The surface this binder covers is mostly loop, with a little strand and helix. It offers aromatic rings, prolines and other hydrophobic side chains, with polar groups among them, and it belongs to an apolipoprotein D and lipocalin family protein from Fistulifera solaris.

Here is the target: MMMNGLMRPYFLLFSAALCCAPANARLFGNSCTKIETPDDFDVDKYIEKSWYIQRQQTNTYQPEDDLYCIVATYSKEGDRQWGRRAITVRNYANSGAVNGPSPNGDFKLCATPRFRFRKPAELRVAPCYVPASLGGDYWVVAFDPDYEWAIVTAGQPDQEGACSEDSSLCTLREDCKIGFLPCVGNGQGLWFFTRAQSPDPSTIDAMEAKALELGICTANMKDVVHEGCNYDGATLK

And here is our starting binder, a nanobody of 113 residues: QVQLQESGGGLVQPGGSLRLSCAASGTKRILPYLGWYRQAPGKERELVASITPRDTTYYAESVEGRFTISRDNVKNTLYLQMNSLKPEDTAMYYCRDEPSGSWGQGTQVTVSS

A model of the two together, with the target as the first chain:
């Protein structure tokens, strides 16, 4: 059987082949919806409290078995990186189980705005000893007006393609039938943030709907386990 | 949990080359932020090179253009290719998993003048 990362036709398919094949490339050309970040983003409100990660894409360094008790905490430090004020980033997680090992220890990254006076929700993130220009993209692509939730990407979604070979999410989305599919992202990350440890399911549903509206496919996102977490060492605020 | 083992050090003449390896064990995940450090006798440990999840690399000024950091995610191994070696490069070389703070035991590089 032929297998590739984006073409796994041997899993259950729940919608027309257009949804779960590289339909964008075959039918209508290859363009992702370009995402614009919110101009009314206030970084001071954003970093005021910790964020619980409720859903995220997995990747080679954070597989599904490591999705436990994940919290991000941001602070403005007195020190500057490269003459600009940096935001320290503390990512807490458990590996293997609720309250399992915390592989990130005290490690901090530094987030720096890409621009001084525009696109305030577009930042770069790198280890604090690395120049900001070498950082990875960090975009807050949507947020609740009261900062109760946020959607974060690692930059512009740029991977056109079929829905995942695990097409169950395609059957949940009517847009899989229209010939332009939401882009899967750029392989570097997608996160759903909430202030609540255990938000109402309607909050998650609203975030899913918002992601779709923006042209972001959530097919590869997995739930993070928060029940029973003690967040020991997370430095919650 | 993460265990790191350096290898590939040795004695080399000025202008020579060495390739250091750092094998990671005790984890099945790819380590996202890795670095090479060195410590010369009587000096503090210093960053030599680092690599990010996106394979963006950063080098200390003293080694830029001569050293190359890379990794093999299949083997879970970090590399440092060191070319045009100078006596000033003589040090114990360590790899580090930046998030966990874990260090290897080190491998000695000696550049004899």
């Amino acid at each position: 059987m032929m297998m590739n990362g984006l073409m796994r036709p041997y899993f259950l398919l729940f919608s027309a082949a257009l949804c779960c094949a590289p339909a964008n490339a075959r039918l209508f050309g290859n363009s992702c919806t370009k995402i614009e970040t919110p101009d009314d983003f206030d970084v001071d409100k954003y970093i005021e409290k910790s964020w619980y990660i409720q859903r995220q894409q997995t990747n080679t360094y954070q597989p599904e078995d490591d999705l436990y008790c994940i919290v991000a905490t941001y602070s403005k430090e007195g020190d500057r990186q490269w003459g600009r004020r940096a935001i320290t980033v503390r990512n807490y997680a458990n590996s293997g189980a609720v309250n399992g090992p915390s592989p990130n220890g005290d490690f901090k990254l530094c987030a720096t705005p890409r621009f001084r006076f525009r696109k305030p929700a577009e930042l770069r993130v790198a280890p604090c000893y690395v120049p900001a220009s070498l950082g990875g993209d960090y975009w807050v692509v949507a947020f609740d007006p009261d900062y109760e939730w946020a959607i974060v990407t690692a930059g512009q979604p740029d991977q056109e393609g079929a829905c995942s070979e695990d097409s169950s999410l395609c059957t949940l989305r009517e847009d899989c039938k229209i010939g332009f599919l939401p882009c899967v992202g750029n392989g570097q990350g997608l996160w759903f943030f909430t202030r609540a440890q255990s938000p109402d399911p309607s909050t998650i549903d609203a975030m899913e709907a918002k992601a779709l509206e923006l042209g972001i496919c959530t097919a590869n996102m997995k739930d993070v386990v928060h029940e029973g977490c003690n967040y020991d060492g997370a430095t919650l605020k | 949990q993460v265990q790191l083992q350096e290898s590939g050090g040795g004695l080399v003449q000025p202008g020579g080359s060495l390739r250091l390896s750092c094998a990671a064990s005790g984890t099945k995940r790819i380590l996202p932020y890795l670095g090479w450090y060195r410590q010369a006798p009587g000096k503090e440990r210093e960053l030599v090179a680092s690599i990010t999840p996106r394979d963006t690399t950063y080098y200390a000024e003293s080694v830029e253009g001569r050293f190359t950091i890379s990794r093999d995610n299949v083997k879970n191994t970090l590399y440092l290719q060191m070319n045009s070696l100078k006596p000033e490069d003589t040090a114990m070389y360590y790899c580090r998993d930046e998030p966990s703070g874990s260090w290897g035991q080190g491998t000695q590089v000696t550049v004899s003048s």

Every structure and every change in binding we discuss is computed, and none is measured. Numbering runs sequentially along each chain, without an antibody scheme. Each round makes one substitution in the best design so far, which we call the parent.

We begin with Y58N in the binder's CDR2, where the tyrosine rests against the target's V130 and P131. According to the prediction, Y58N makes the binder better at holding the target, so it carries forward. The asparagine touches target V130 and L134. Elsewhere, hydrogen bonds form to the target's Y61 and D137 backbone, while others to Y129 and P103 disappear. The gain may come from this wider resettling more than from asparagine itself.

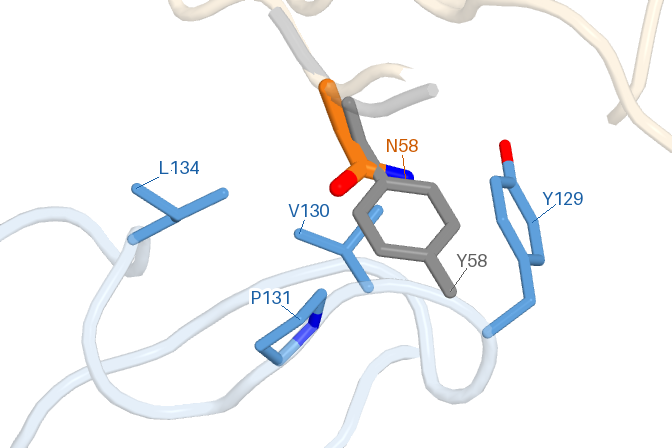
Y58N beside target Y129, V130, P131 and L134, with the old side chain gray, the new one orange and target residues blue. Dashes in these pictures mark polar contacts in a single prediction; the text follows the consensus of the predictions, so the two can differ.

Round two is P99V in CDR3, where the proline lies against target N104 and F107. The model says P99V greatly weakens the interface. Valine touches the same two residues, and binder N58 loses target V130, which hardly explains so large a drop.

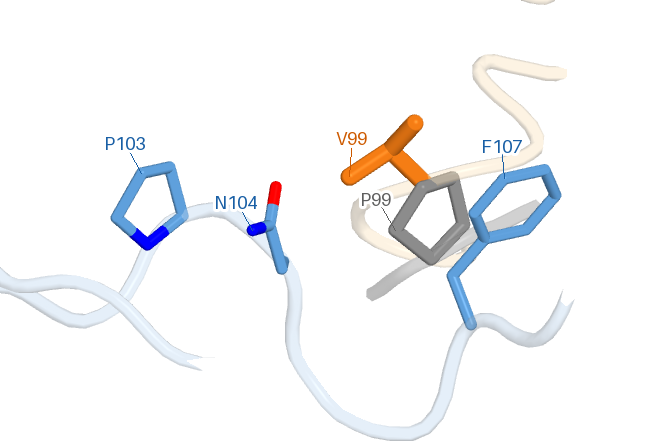
P99V with target P103, N104 and F107.

Next comes T56R, at a CDR2 threonine that sits against the target's L134. Predicted affinity after T56R is reduced. The arginine only grazes L134, and binder R54 and N73 lose their hydrogen bonds to target D137 and Y61. A long, charged side chain is probably a poor partner for that leucine.

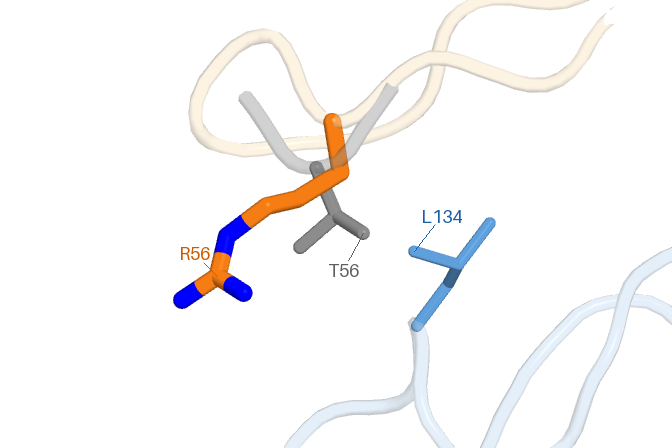
T56R next to target L134.

In CDR1, P32K replaces a proline that leans on the target's Y61. The prediction classifies this mutant as strongly affinity-reducing. The model cannot place the variant reliably, so we have no new contacts to read. Proline rings often stack well on aromatic rings, and a flexible, charged lysine may lose that fit.

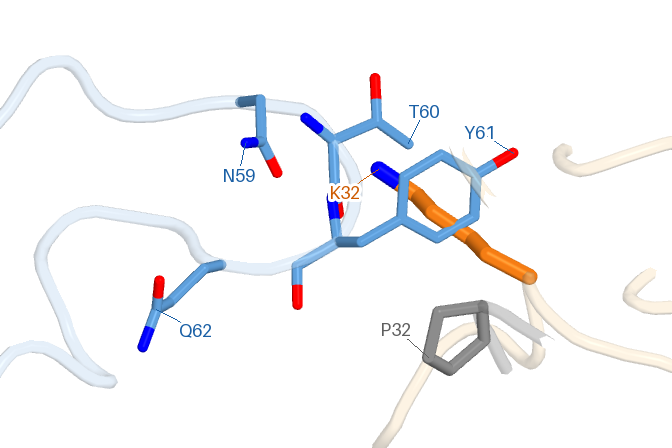
P32K laid onto the parent's pose, with target N59, T60, Y61 and Q62.

One position earlier, L31I changes a leucine that just brushes target Y61. Compared with the parent, the binder carrying L31I shows a loss of predicted affinity. The isoleucine has no lasting contact with the target, and binder T52 and P99 come away from target P127 and N104, respectively. Branching closer to the backbone may reshape CDR1 and disturb its neighbors.

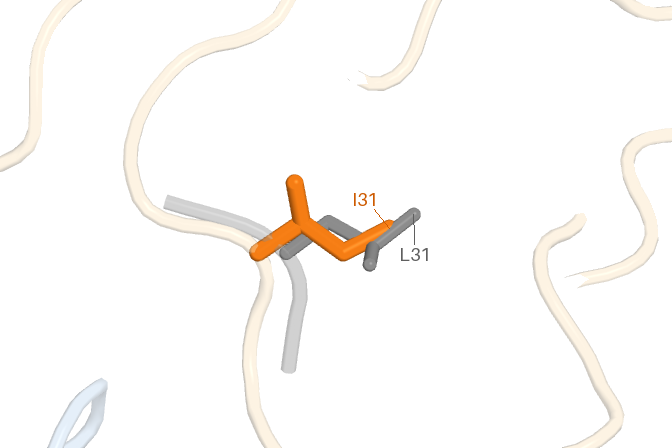
L31I, with no target residue near enough to draw.

Round six is R29Y, also in CDR1, where the arginine lies against target P103. According to the prediction, R29Y makes the binder much worse at holding the target. No dependable binding geometry emerges. In the starting design this arginine pairs with the target's D66, so losing a positive charge near that acid is a plausible cause.

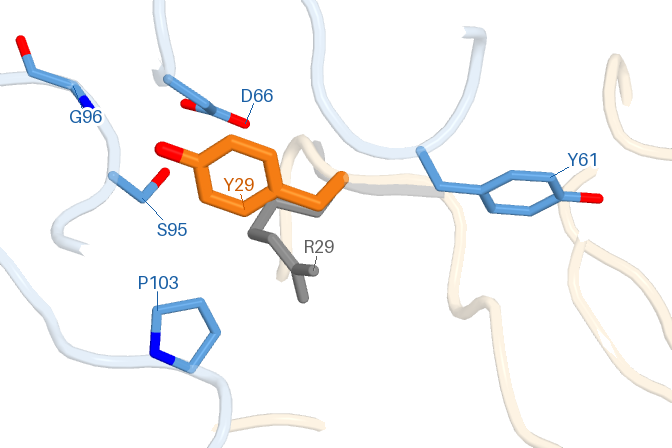
R29Y laid onto the parent's pose, with target Y61, D66, S95, G96 and P103.

Back in CDR2, T52I replaces a threonine touching target P127. The model says T52I strengthens the interface, and the parent now carries Y58N+T52I. Isoleucine keeps the P127 contact, and binder R29 regains its salt bridge to target D66, although the hydrogen bonds from binder R54 and N73 go. Trading a hydroxyl for more hydrocarbon probably suits the nonpolar proline ring.

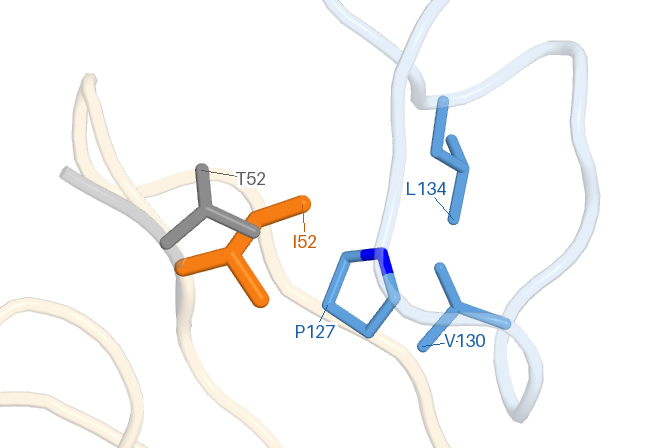
T52I among target P127, V130 and L134.

Round eight, N58Y, restores tyrosine where the asparagine touches target V130 and L134. Computed affinity after N58Y is essentially unchanged, and the parent keeps asparagine. The tyrosine holds both contacts and adds target P131. So the advantage we saw for asparagine seems to depend on the rest of the binder.

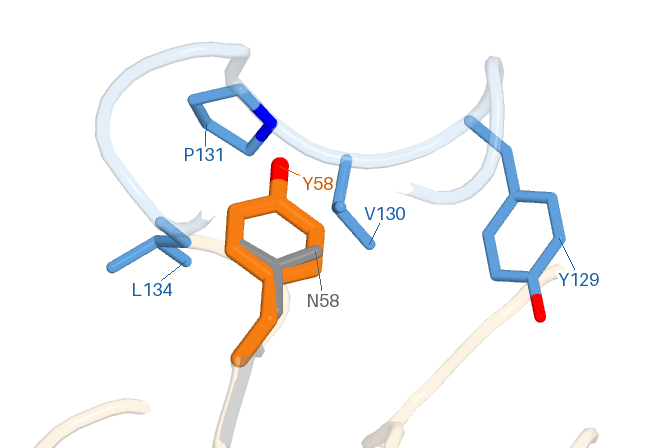
N58Y with target Y129, V130, P131 and L134.

Now take P53R, at a CDR2 proline resting on target Y61. This mutant is predicted to be strongly affinity-reducing. The arginine skims the target's Y61, V125, L134, G135 and G136 without settling on any. Binder R71 also loses its hydrogen bond to Y61, and binder R54 leaves target Q188. The site probably cannot accommodate such a long, charged residue.

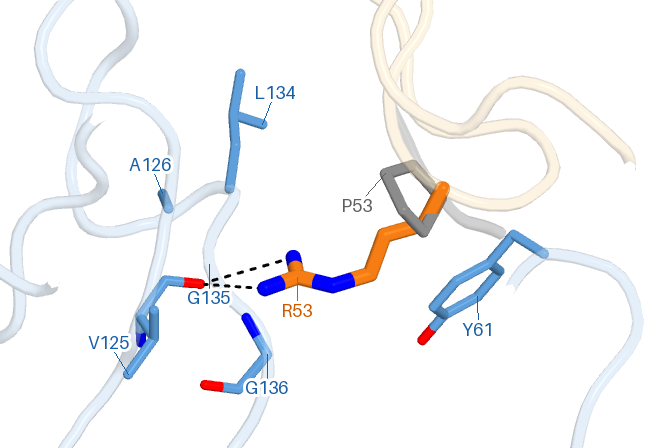
P53R with target Y61, V125, A126, L134, G135 and G136.

Round ten tries P99V on the current parent, whose proline still meets target N104 and F107. Compared with that parent, the binder carrying P99V shows no real change in modelled affinity, and proline stays. Valine again keeps both contacts. Notice that the same substitution is costly before T52I and tolerated after it, a difference the local contacts do not explain.

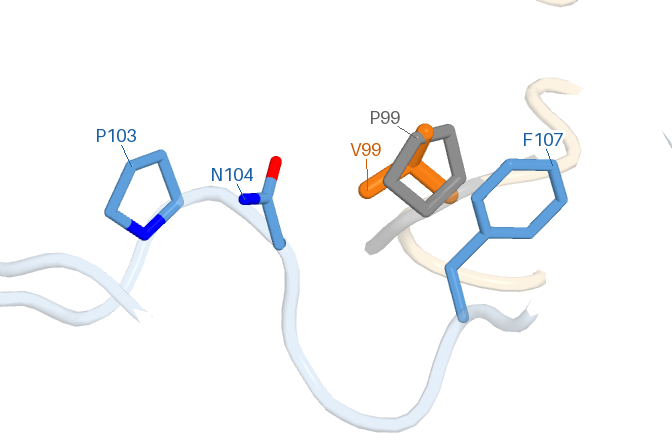
P99V in the Y58N+T52I parent, with target P103, N104 and F107.

Next door in CDR3, S100Q lengthens a serine that scarcely reaches target P103. According to the prediction, S100Q makes the binder no better or worse at holding the target, so it is not kept. Glutamine lies against P103 and hydrogen bonds to the target backbone at S102 and P103. Those bonds may only repay the cost of shedding water and fixing a flexible side chain.

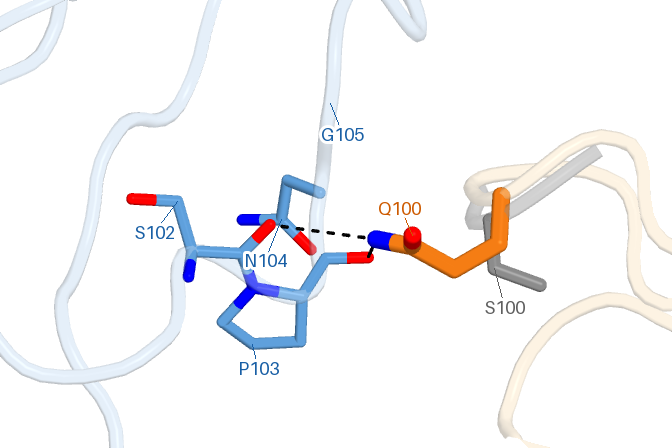
S100Q alongside target S102, P103, N104 and G105.

With P53V we return to the CDR2 proline on target Y61. The model says P53V weakens the interface. Valine still touches Y61, so the contacts alone give no reason. Taken with the arginine result, this suggests that proline's compact ring or its restraint of the backbone matters here.

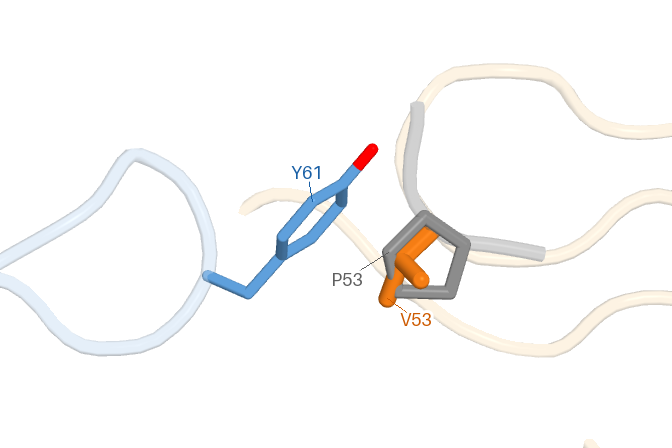
P53V next to target Y61.

Round thirteen is S50I, at a CDR2 serine in faint contact with target Y129 and V130. Predicted affinity after S50I is about the same, and the parent stands. Isoleucine fits against both residues, and binder E98 trades its packing on Y129 for a hydrogen bond, but binder R29 loses its salt bridge. The gains and losses may simply cancel.

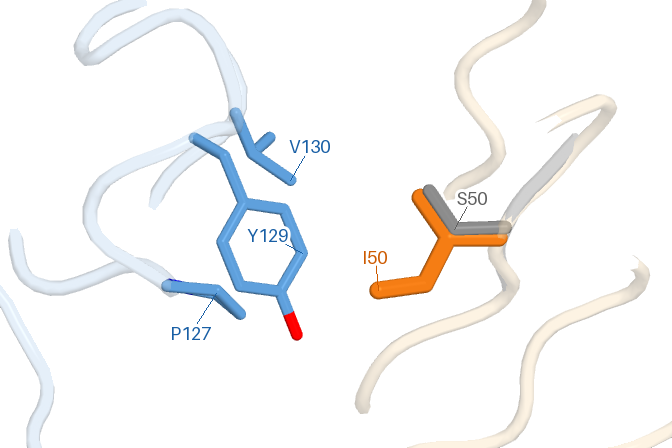
S50I with target P127, Y129 and V130.

Then I52F puts an aromatic ring where the isoleucine meets target P127. The prediction classifies this mutant as affinity-neutral, and isoleucine stays. Phenylalanine keeps P127 and also reaches target V130. Apparently either hydrophobic side chain serves, and the extra bulk buys little.

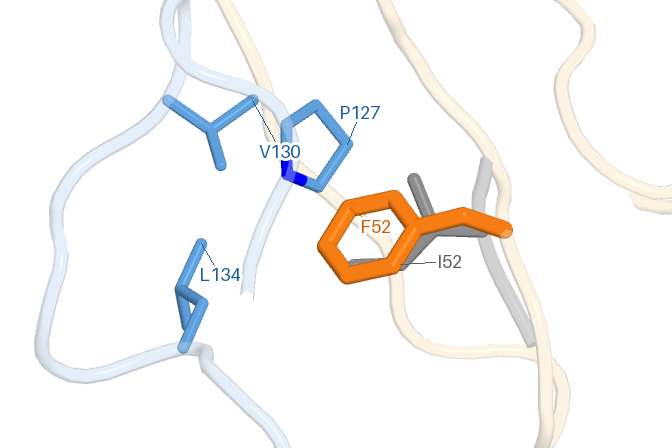
I52F among target P127, V130 and L134.

R54D reverses the charge of a CDR2 arginine lying against target Q188. Compared with the parent, the binder carrying R54D shows a loss of computed affinity. Aspartate finds no stable partner, and binder N58 loses target V130, though the backbone of binder P53 gains a hydrogen bond to target Y61. Aspartate is probably too short to reach Q188, but we cannot separate length from charge.

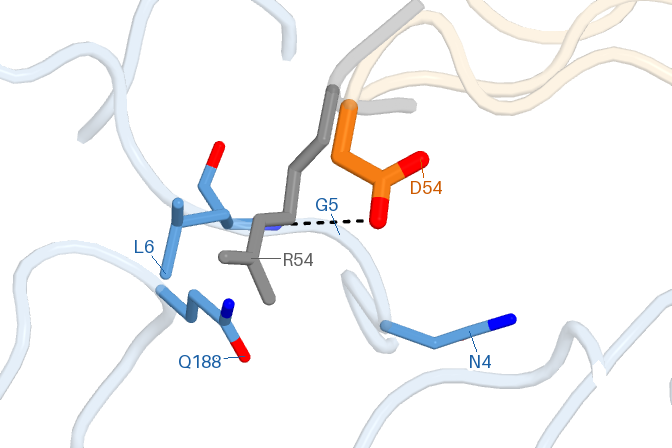
R54D with target N4, G5, L6 and Q188.

Round sixteen, S50N, revisits the serine that lightly touches target Y129 and V130. The model says S50N weakens the interface. Asparagine presses against both, as isoleucine does without penalty, so the likely cost is burying a polar amide on a largely nonpolar patch.

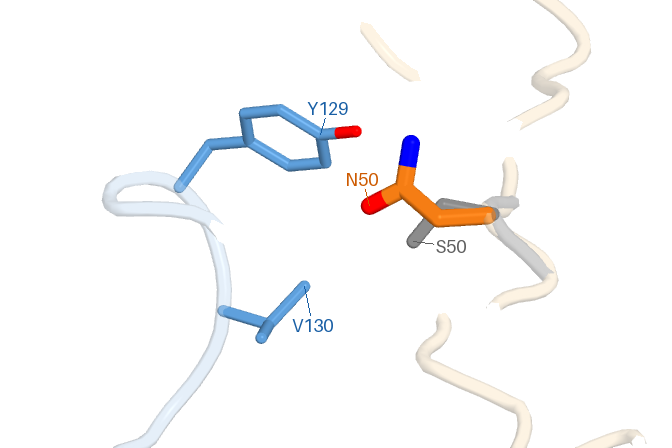
S50N with the parent laid onto the new pose, beside target Y129 and V130.

The best design overall is therefore Y58N+T52I. It is predicted to bind far better than the starting nanobody, and its interface is modelled with confidence.

Here is its sequence: QVQLQESGGGLVQPGGSLRLSCAASGTKRILPYLGWYRQAPGKERELVASIIPRDTTNYAESVEGRFTISRDNVKNTLYLQMNSLKPEDTAMYYCRDEPSGSWGQGTQVTVSS

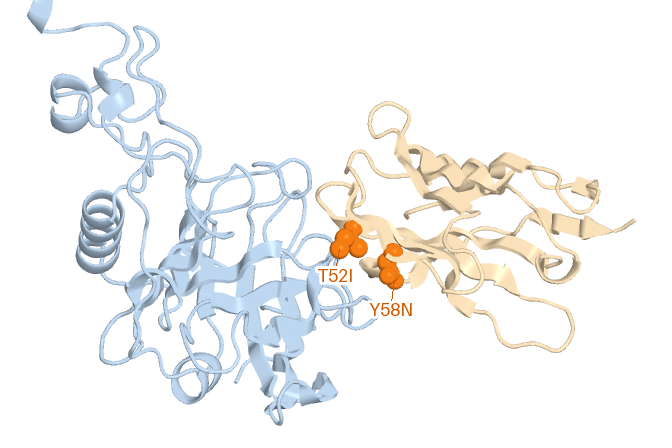
The whole final complex, with the target pale blue, the binder pale orange and the Y58N+T52I side chains as orange spheres.

So what does this target want? Around its Y61, the predictions favor the binder's prolines at 32 and 53, accompanied by I30 and a hydrogen bond from framework R71. Against the target's P127, V130 and L134, they favor a hydrophobic isoleucine or phenylalanine at binder position 52 and threonine over arginine at 56. Once I52 is present, 58 can be asparagine or tyrosine. They also favor arginines at 29 and 54, reaching target D66 and Q188, and leucine at 31. Binder Y33, L47, E98 and P99 cover the target's F107 and Y129, although of these only P99 is tested.

The predictions disfavor long, charged replacements at 32, 53 and 56, tyrosine at 29, aspartate at 54 and asparagine at 50. Even modest changes, isoleucine at 31 or valine at 53, carry a computed cost. And extra contacts from larger side chains at 50 or 100 bring no predicted gain by themselves.